How does a protein grip a helical surface where small hydrophobic patches lie among negatively charged glutamates? Covering a carboxylate takes away some of its water, so a binder has to balance that cost against the contacts it gains. Here the surface belongs to a bacterial hemerythrin, and the binder is a nanobody. Every structure and every effect on binding described here comes from computed models of the complex, not from measurement.

Target sequence: MKIEWTPDLAVGSPAIDDQHKELFHRVDQLLEACNQGKGRDTVGGLLKFLEEYVVTHFGTEEEYMTRFAYPKMAEHQAQHEQFVQSLAPLKEAFAKEGPGLNLVILTNRIIINWLNAHIRNVDKQLGAFLKDKL

Starting nanobody: QVQLQESGGGLEQPGGSLRLSCATSGVFSNLRSLGWYRQAPGKQRELVATFTKDGRIVYADFVEGRFTISRDNAKNTVYLQMNGLRPEDTAVYYCHARVYNESTLFFTSYWGQGTQVTVSS

The two are predicted to dock like this:
């Protein structure tokens, strides 16, 4: 199944929406490489590539939140930290077993489900808040 | 390791003043923000005032000019001067630092233990 950003996920900030599109693209690349049976080096590179962009994306959101004194900033930051902590079992599974079914299952559960819920329930609130600030 | 220790809380009358202090220790080479949050019983922590990465100051709207954040880098201390205190300012006040960790490539929050501010009603 192709993983892609759809317009109903738009939060109303071009910078944030573009980064969401890139996140979905990088998750899709990781899953496709796993489904095609790519080796450990290829899949490991894609996992690192995705992880690095998560950091970039969270940094963008937190810069906006700090700049404009977003009322729910601490709550939002805690969700970012919880997600980063939840990556540990995914990275452990990859280190122990390499690319395979378990990595695909964990990527869907930990990353894809989180992205959809976080964007719809949390990032849209930030986007609405930022509408009158930028 | 980063540590934050608050002091200066207490009981005050409406209209009164308190000065909170936060002693900081550790090296903050990638500090994103440093400031104050508060949490009233049954509520979520909310921003009060913070220094941003570029040294600007941001206040929450409810502060309404009554509080002033300041910093003494020689003493590694950040302060919150609280004037015009109201009963709704009653909360635990937390010092907070948000830091980018180059080793893990992630952002981390560091919180103090908090100091109680109580404004009588």

Residues are numbered sequentially along each chain, not by an antibody convention. In the starting model, the nanobody meets the target with its binding loops (CDR1, CDR2 and CDR3) and with its framework residues Tyr37, Gln44, Leu47 and Trp111. Each step mutates the working design, meaning the best design so far, and is compared with it.

Q: What happens with lysine in place of Arg32 and glutamate in place of Ser33 in CDR1, plus tyrosine in place of Arg98 in CDR3?

A: Arg32 forms a salt bridge with target Glu63, while Ser33 has no steady partner. Arg98 pairs with target Glu62 and Glu81 and lies against Gln77. The calculation disfavors the combination and finds no reliable binding geometry. Removing a positive charge and adding a negative one near glutamates may hurt, but the mutations cannot be judged separately.

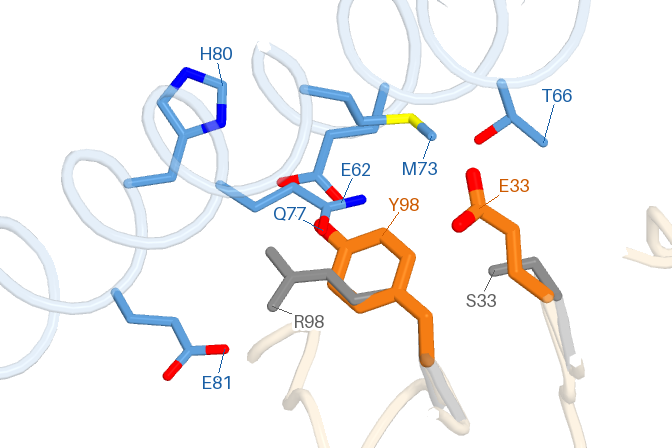
Tyrosine in place of Arg98 and glutamate in place of Ser33, overlaid on the earlier pose near target Glu62, Thr66 and Glu81, with old side chains gray, new ones orange and target residues blue. The close-ups each come from a single predicted structure, whose polar contacts are dashed; some don't hold up in repeat predictions, and the text doesn't count them.

Q: What about valine in place of Arg98, on its own?

A: This removes the binder's salt bridges to target Glu62 and Glu81. The mutation is disfavored, and the nanobody can no longer be placed with confidence. Valine is probably too short to reach those glutamates, and it has no polar group to offer them.

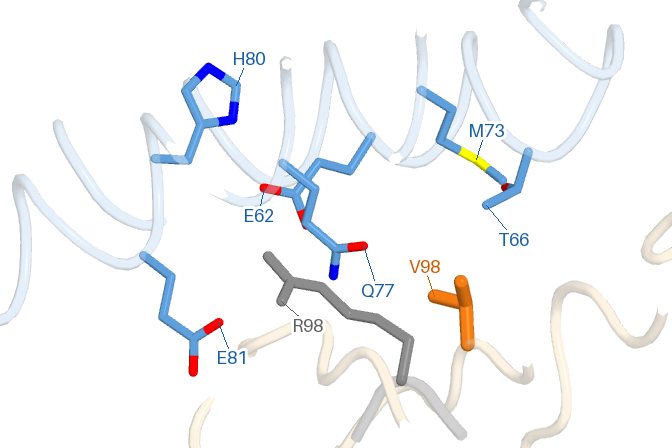
Valine in place of Arg98, with target Glu62, Gln77 and Glu81.

Q: How does asparagine in place of Arg98 fare?

A: A polar amide now replaces the arginine that links the two target glutamates. It too is disfavored, leaving the pose uncertain. Polarity without reach seems to be insufficient here.

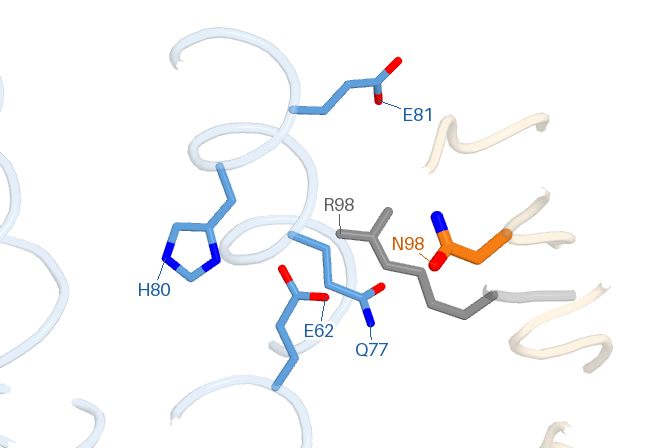
Asparagine in place of Arg98, with target Glu62, Gln77, His80 and Glu81.

Q: What follows from threonine in place of Arg32, tyrosine in place of His96 and serine in place of Tyr100?

A: Arg32 pairs with target Glu63, while His96 and Tyr100 in CDR3 only graze target Gln77 and Val55, respectively. The set is disfavored by the calculation, so the starting nanobody remains the working design. No dependable pose emerges. Losing the salt bridge is one possible cause, though either CDR3 mutation could also disturb the loop.

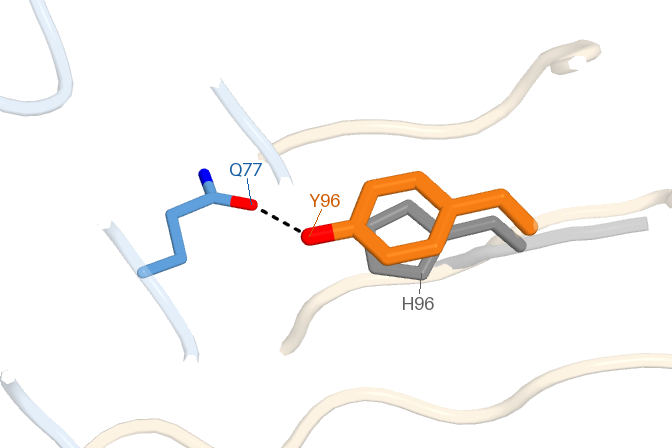
Tyrosine in place of His96, beside target Gln77.

Q: What does tyrosine in place of Phe107 do?

A: Phe107, in CDR3, rests on target Gly59. The calculation strongly favors the mutation, and it enters the working design. Tyr107 itself only brushes target Glu62 and Glu81, but its neighbor Phe106 leaves target Glu51 and gains Phe58 and His80. The predicted benefit may therefore come from a reseated loop, with Phe106 in more suitable aromatic surroundings.

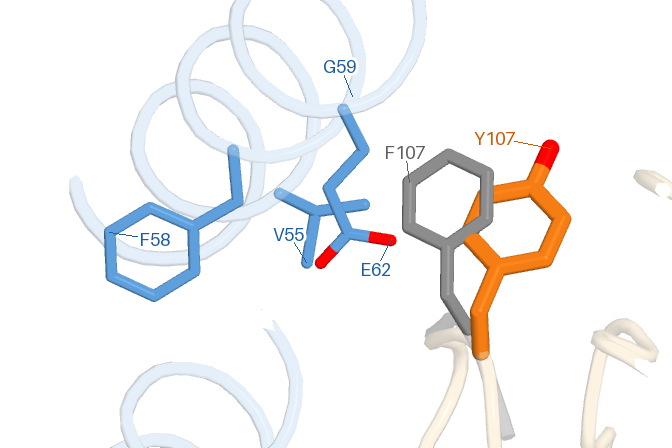
Tyrosine in place of Phe107, with target Val55, Phe58, Gly59 and Glu62.

Q: And histidine in place of Tyr107?

A: The tyrosine makes only light contact with target Glu62 and Glu81. Replacing it is strongly disfavored, and the model loses its well-defined pose. Those light contacts do not explain so large an effect; perhaps the smaller ring supports the loop less well.

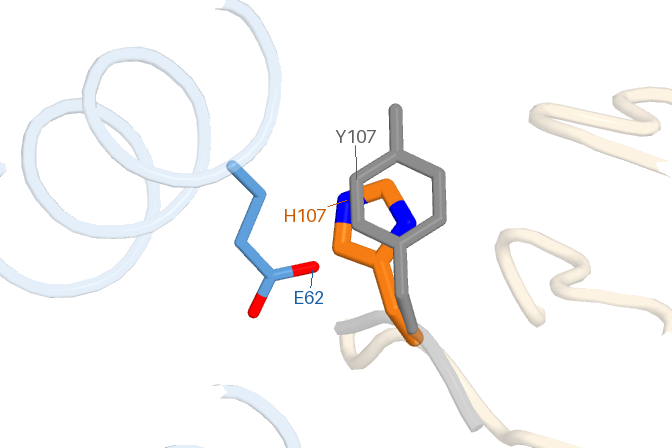
Histidine in place of Tyr107, overlaid on the earlier pose near target Glu62.

Q: What comes of tyrosine in place of Ser33, threonine in place of Arg98 and histidine in place of Ser109?

A: Ser33 has no regular contact. Arg98 engages target Glu62, Glu81 and the Gln77 backbone, and Ser109 in CDR3 hydrogen-bonds to target Glu81. This step is strongly disfavored, with no trustworthy pose. It alters both binder residues that hold Glu81, a plausible cause, although none of the mutations is tested alone.

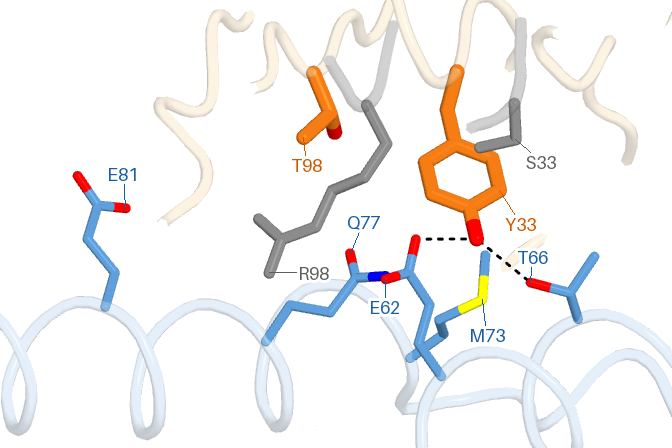
Tyrosine in place of Ser33 and threonine in place of Arg98, with target Glu62, Thr66, Gln77 and Glu81.

Q: How do serine in place of Thr52, valine in place of Leu105 and arginine in place of Tyr107 fare together?

A: Thr52 in CDR2 sits against target Thr66. In CDR3, Leu105 grazes target Val55, and Tyr107 grazes target Glu62 and Glu81. The calculation disfavors the trio. Ser52 keeps only a light touch on Thr66, Val105 settles against Val55, and Arg107 lies on target Gly59 and forms a salt bridge with Glu62. Meanwhile, binder Phe106 slips from target Phe58 and His80 back to Glu51. That lost aromatic packing may outweigh the new charge pair.

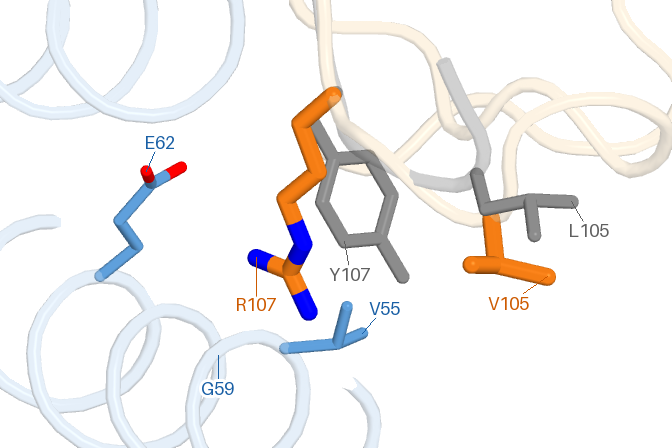
Arginine in place of Tyr107 and valine in place of Leu105, with target Val55, Gly59 and Glu62.

Q: What is the effect of asparagine in place of Thr50?

A: Thr50, in CDR2, just reaches target Thr66. The mutation is disfavored. Asn50 makes an equally faint contact with target Met73, an exchange that does little to explain the result.

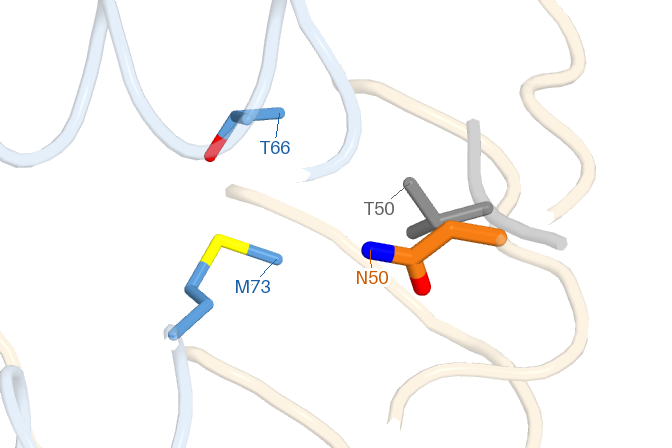
Asparagine in place of Thr50, with target Thr66 and Met73.

Q: How does the design respond to lysine in place of Ser109?

A: Ser109 hydrogen-bonds to target Glu81 through both its backbone and its hydroxyl. Lysine is strongly disfavored by the calculation, and no clear binding geometry survives. Although its charge complements glutamate, its long side chain probably cannot fit where serine makes these short-range bonds.

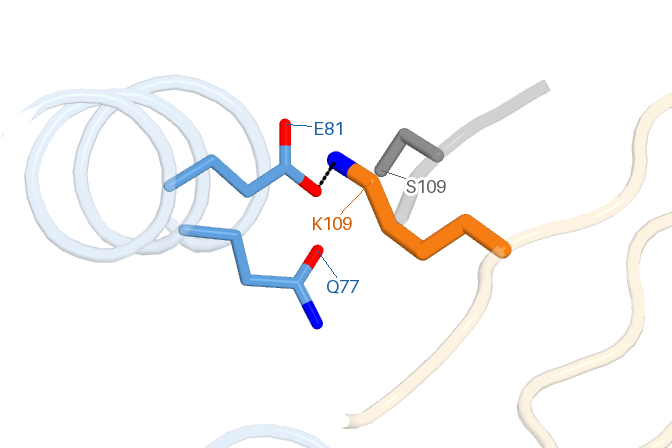
Lysine in place of Ser109, with target Gln77 and Glu81.

Q: What about threonine in place of Ser33?

A: Ser33 still has no consistent contact with the target. The calculation favors threonine, which joins Tyr107 in the working design. Thr33 lightly touches target Thr66. Its extra methyl group may fill a little space or steady CDR1, though such a faint contact leaves the reason uncertain.

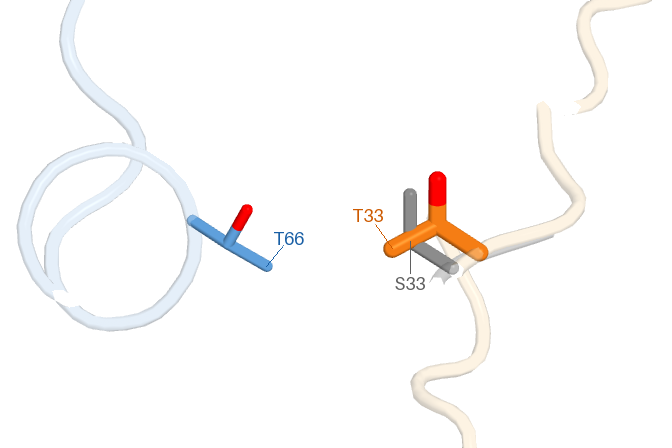
Threonine in place of Ser33, beside target Thr66.

Q: What happens with isoleucine in place of Arg32?

A: In the working design, Arg32 hydrogen-bonds to the backbone of target Gly59. The mutation is strongly disfavored. Ile32 finds no lasting partner. Binder Thr33 presses onto target Thr66 and binder Tyr107 onto target Gly59 and Glu62, but Phe106 again loses target Phe58 and His80. The long, polar arginine may help hold the nanobody in the orientation that this aromatic packing requires.

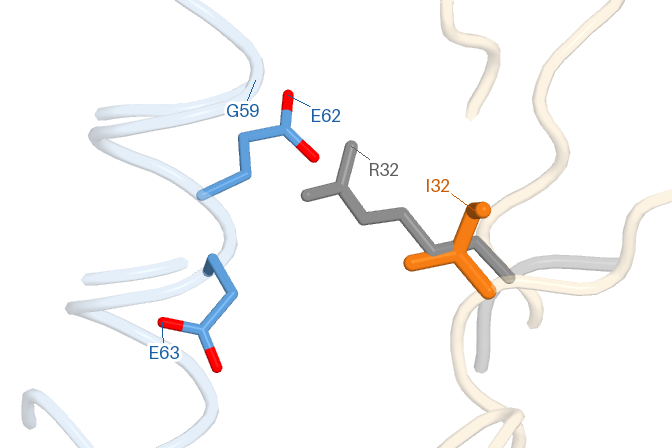
Isoleucine in place of Arg32, with target Gly59, Glu62 and Glu63.

Q: How does arginine in place of Leu105 fare?

A: Leu105 only skims target Val55. The calculation is essentially indifferent, and the working design keeps leucine. Arg105 skims the same valine, suggesting that this side chain lies at the margin, where its chemistry matters little.

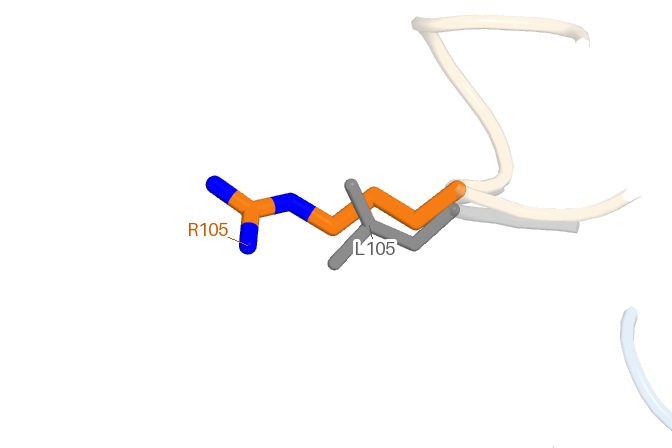
Arginine in place of Leu105, with no target residue close enough to be drawn.

Q: What results from tyrosine in place of Arg98, tryptophan in place of Phe106 and arginine in place of Thr108?

A: All three lie in CDR3. Arg98 pairs with target Glu62 and Glu81 and contacts Gln77; Phe106 nestles among target Val55, Phe58, His80 and Val84; Thr108 grazes target Glu81. The combination is favored by the calculation, and all three mutations are carried forward.

Tyr98 hydrogen-bonds to Glu62 and lies against it and Gln77. Trp106 keeps Val55, Phe58 and Val84 but not His80, and Arg108 rests along Glu81. Elsewhere, binder Arg32 trades the target Gly59 backbone for a salt bridge with Glu62, binder Tyr37 gains a hydrogen bond to the target Ala74 backbone, and binder Gln44 switches from target Glu75 to Lys72.

The former duties of Arg98 appear to be shared among Tyr98, Arg32 and Arg108. That could explain why Tyr98 is accommodated here but belongs to a disfavored set in the first step, which has neither arginine. No single mutation can be given the credit.

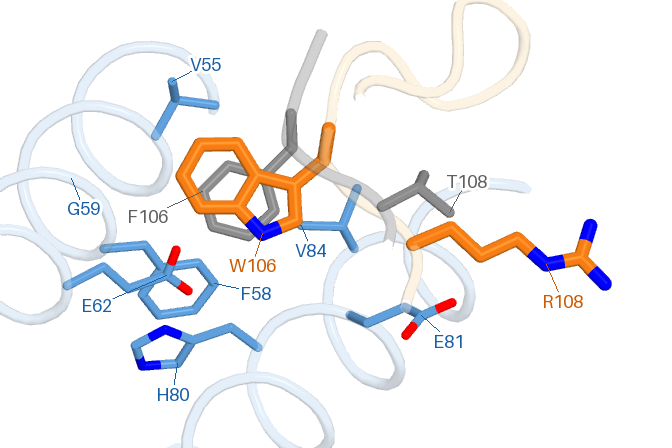
Tryptophan in place of Phe106 and arginine in place of Thr108, with target Val55, Phe58, Glu81 and Val84.

Q: What does tyrosine in place of Thr104 do?

A: Thr104, in CDR3, brushes target Val84 and Gln85. The calculation disfavors the mutation. Tyr104 just reaches target Lys91, and the loop's other contacts shift. Binder Tyr107 gains target Phe58 and Glu81, but Tyr98 gives up target Glu62 for the Gln77 backbone, and Trp106 loses target Val55. The bulky ring seems to pull more useful residues out of position.

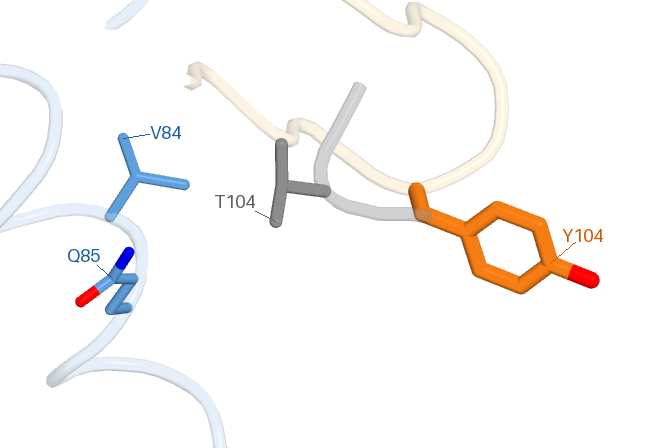
Tyrosine in place of Thr104, with target Val84 and Gln85.

Q: And asparagine in place of His96?

A: His96 lightly contacts target Ala74 and Gln77. The mutation is neither favored nor disfavored, so histidine stays. Asn96 has no steady partner, and hydrogen bonds vanish from binder Tyr37, Gln44 and the Ser109 backbone to target Ala74, Lys72 and Glu81, respectively. The contacts do not explain why these losses carry no clear predicted cost.

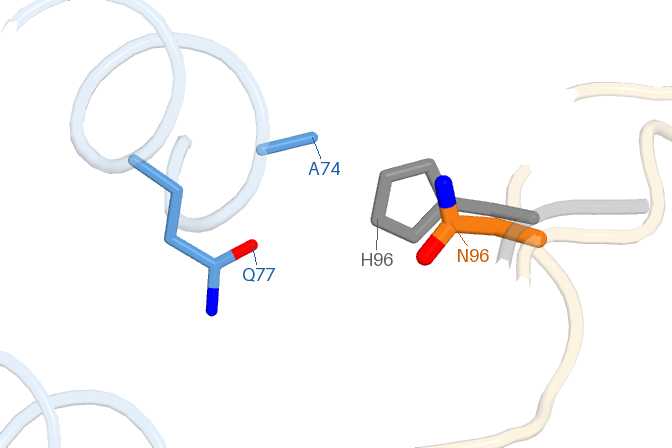
Asparagine in place of His96, with target Ala74 and Gln77.

Q: What comes of methionine in place of Trp106?

A: Trp106 spans target Val55, Phe58 and Val84. Methionine is strongly disfavored by the calculation. It retains only the Val84 contact, which suggests that a slim, flexible hydrophobic chain cannot cover this patch as a broad ring does.

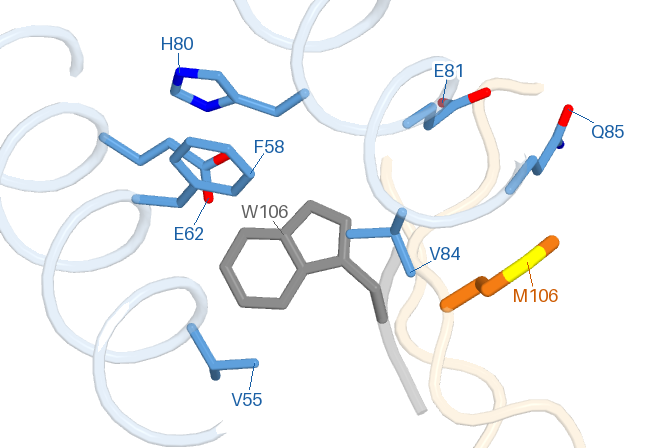
Methionine in place of Trp106, with target Val55, Phe58, His80 and Val84.

The best design overall carries threonine in place of Ser33, tyrosine in place of Arg98, tryptophan in place of Phe106, tyrosine in place of Phe107 and arginine in place of Thr108. The calculation strongly favors it over the start and models its interface with confidence.

Final nanobody: QVQLQESGGGLEQPGGSLRLSCATSGVFSNLRTLGWYRQAPGKQRELVATFTKDGRIVYADFVEGRFTISRDNAKNTVYLQMNGLRPEDTAVYYCHAYVYNESTLWYRSYWGQGTQVTVSS

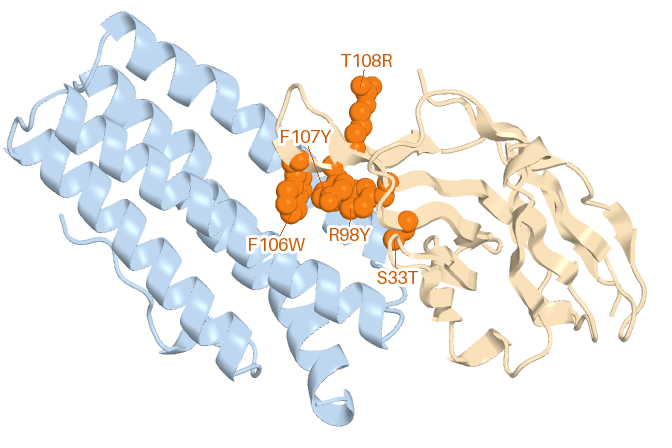
The whole final complex, with the target pale blue, the binder pale orange and the side chains that differ from the start as orange spheres.

For this target, the predictions favor a broad aromatic side chain at binder position 106, covering target Val55, Phe58 and Val84, with tyrosine beside it at 107. Around target Glu62 and Glu81, they favor polar groups of suitable reach: a long arginine at binder position 32, a small serine at 109, and at 98 either arginine or, in the company of Trp106 and Arg108, tyrosine. Threonine is preferred to serine at 33.

The final model also draws on unchanged binder residues. Leu47, Val58, Tyr37 and Trp111 cover the target stretch from Ala69 to Ala74, while binder Arg56 and Asp61 form salt bridges with target Glu63 and Lys133, respectively. No step tests how much these contribute.

The predictions argue against short side chains at binder position 98, isoleucine at 32, asparagine at 50, tyrosine at 104, methionine at 106, histidine at 107 and lysine at 109. Even on this acidic surface, they do not reward positive charge for its own sake: they favor designs that meet the glutamates while keeping the aromatic ring seated on its hydrophobic patch.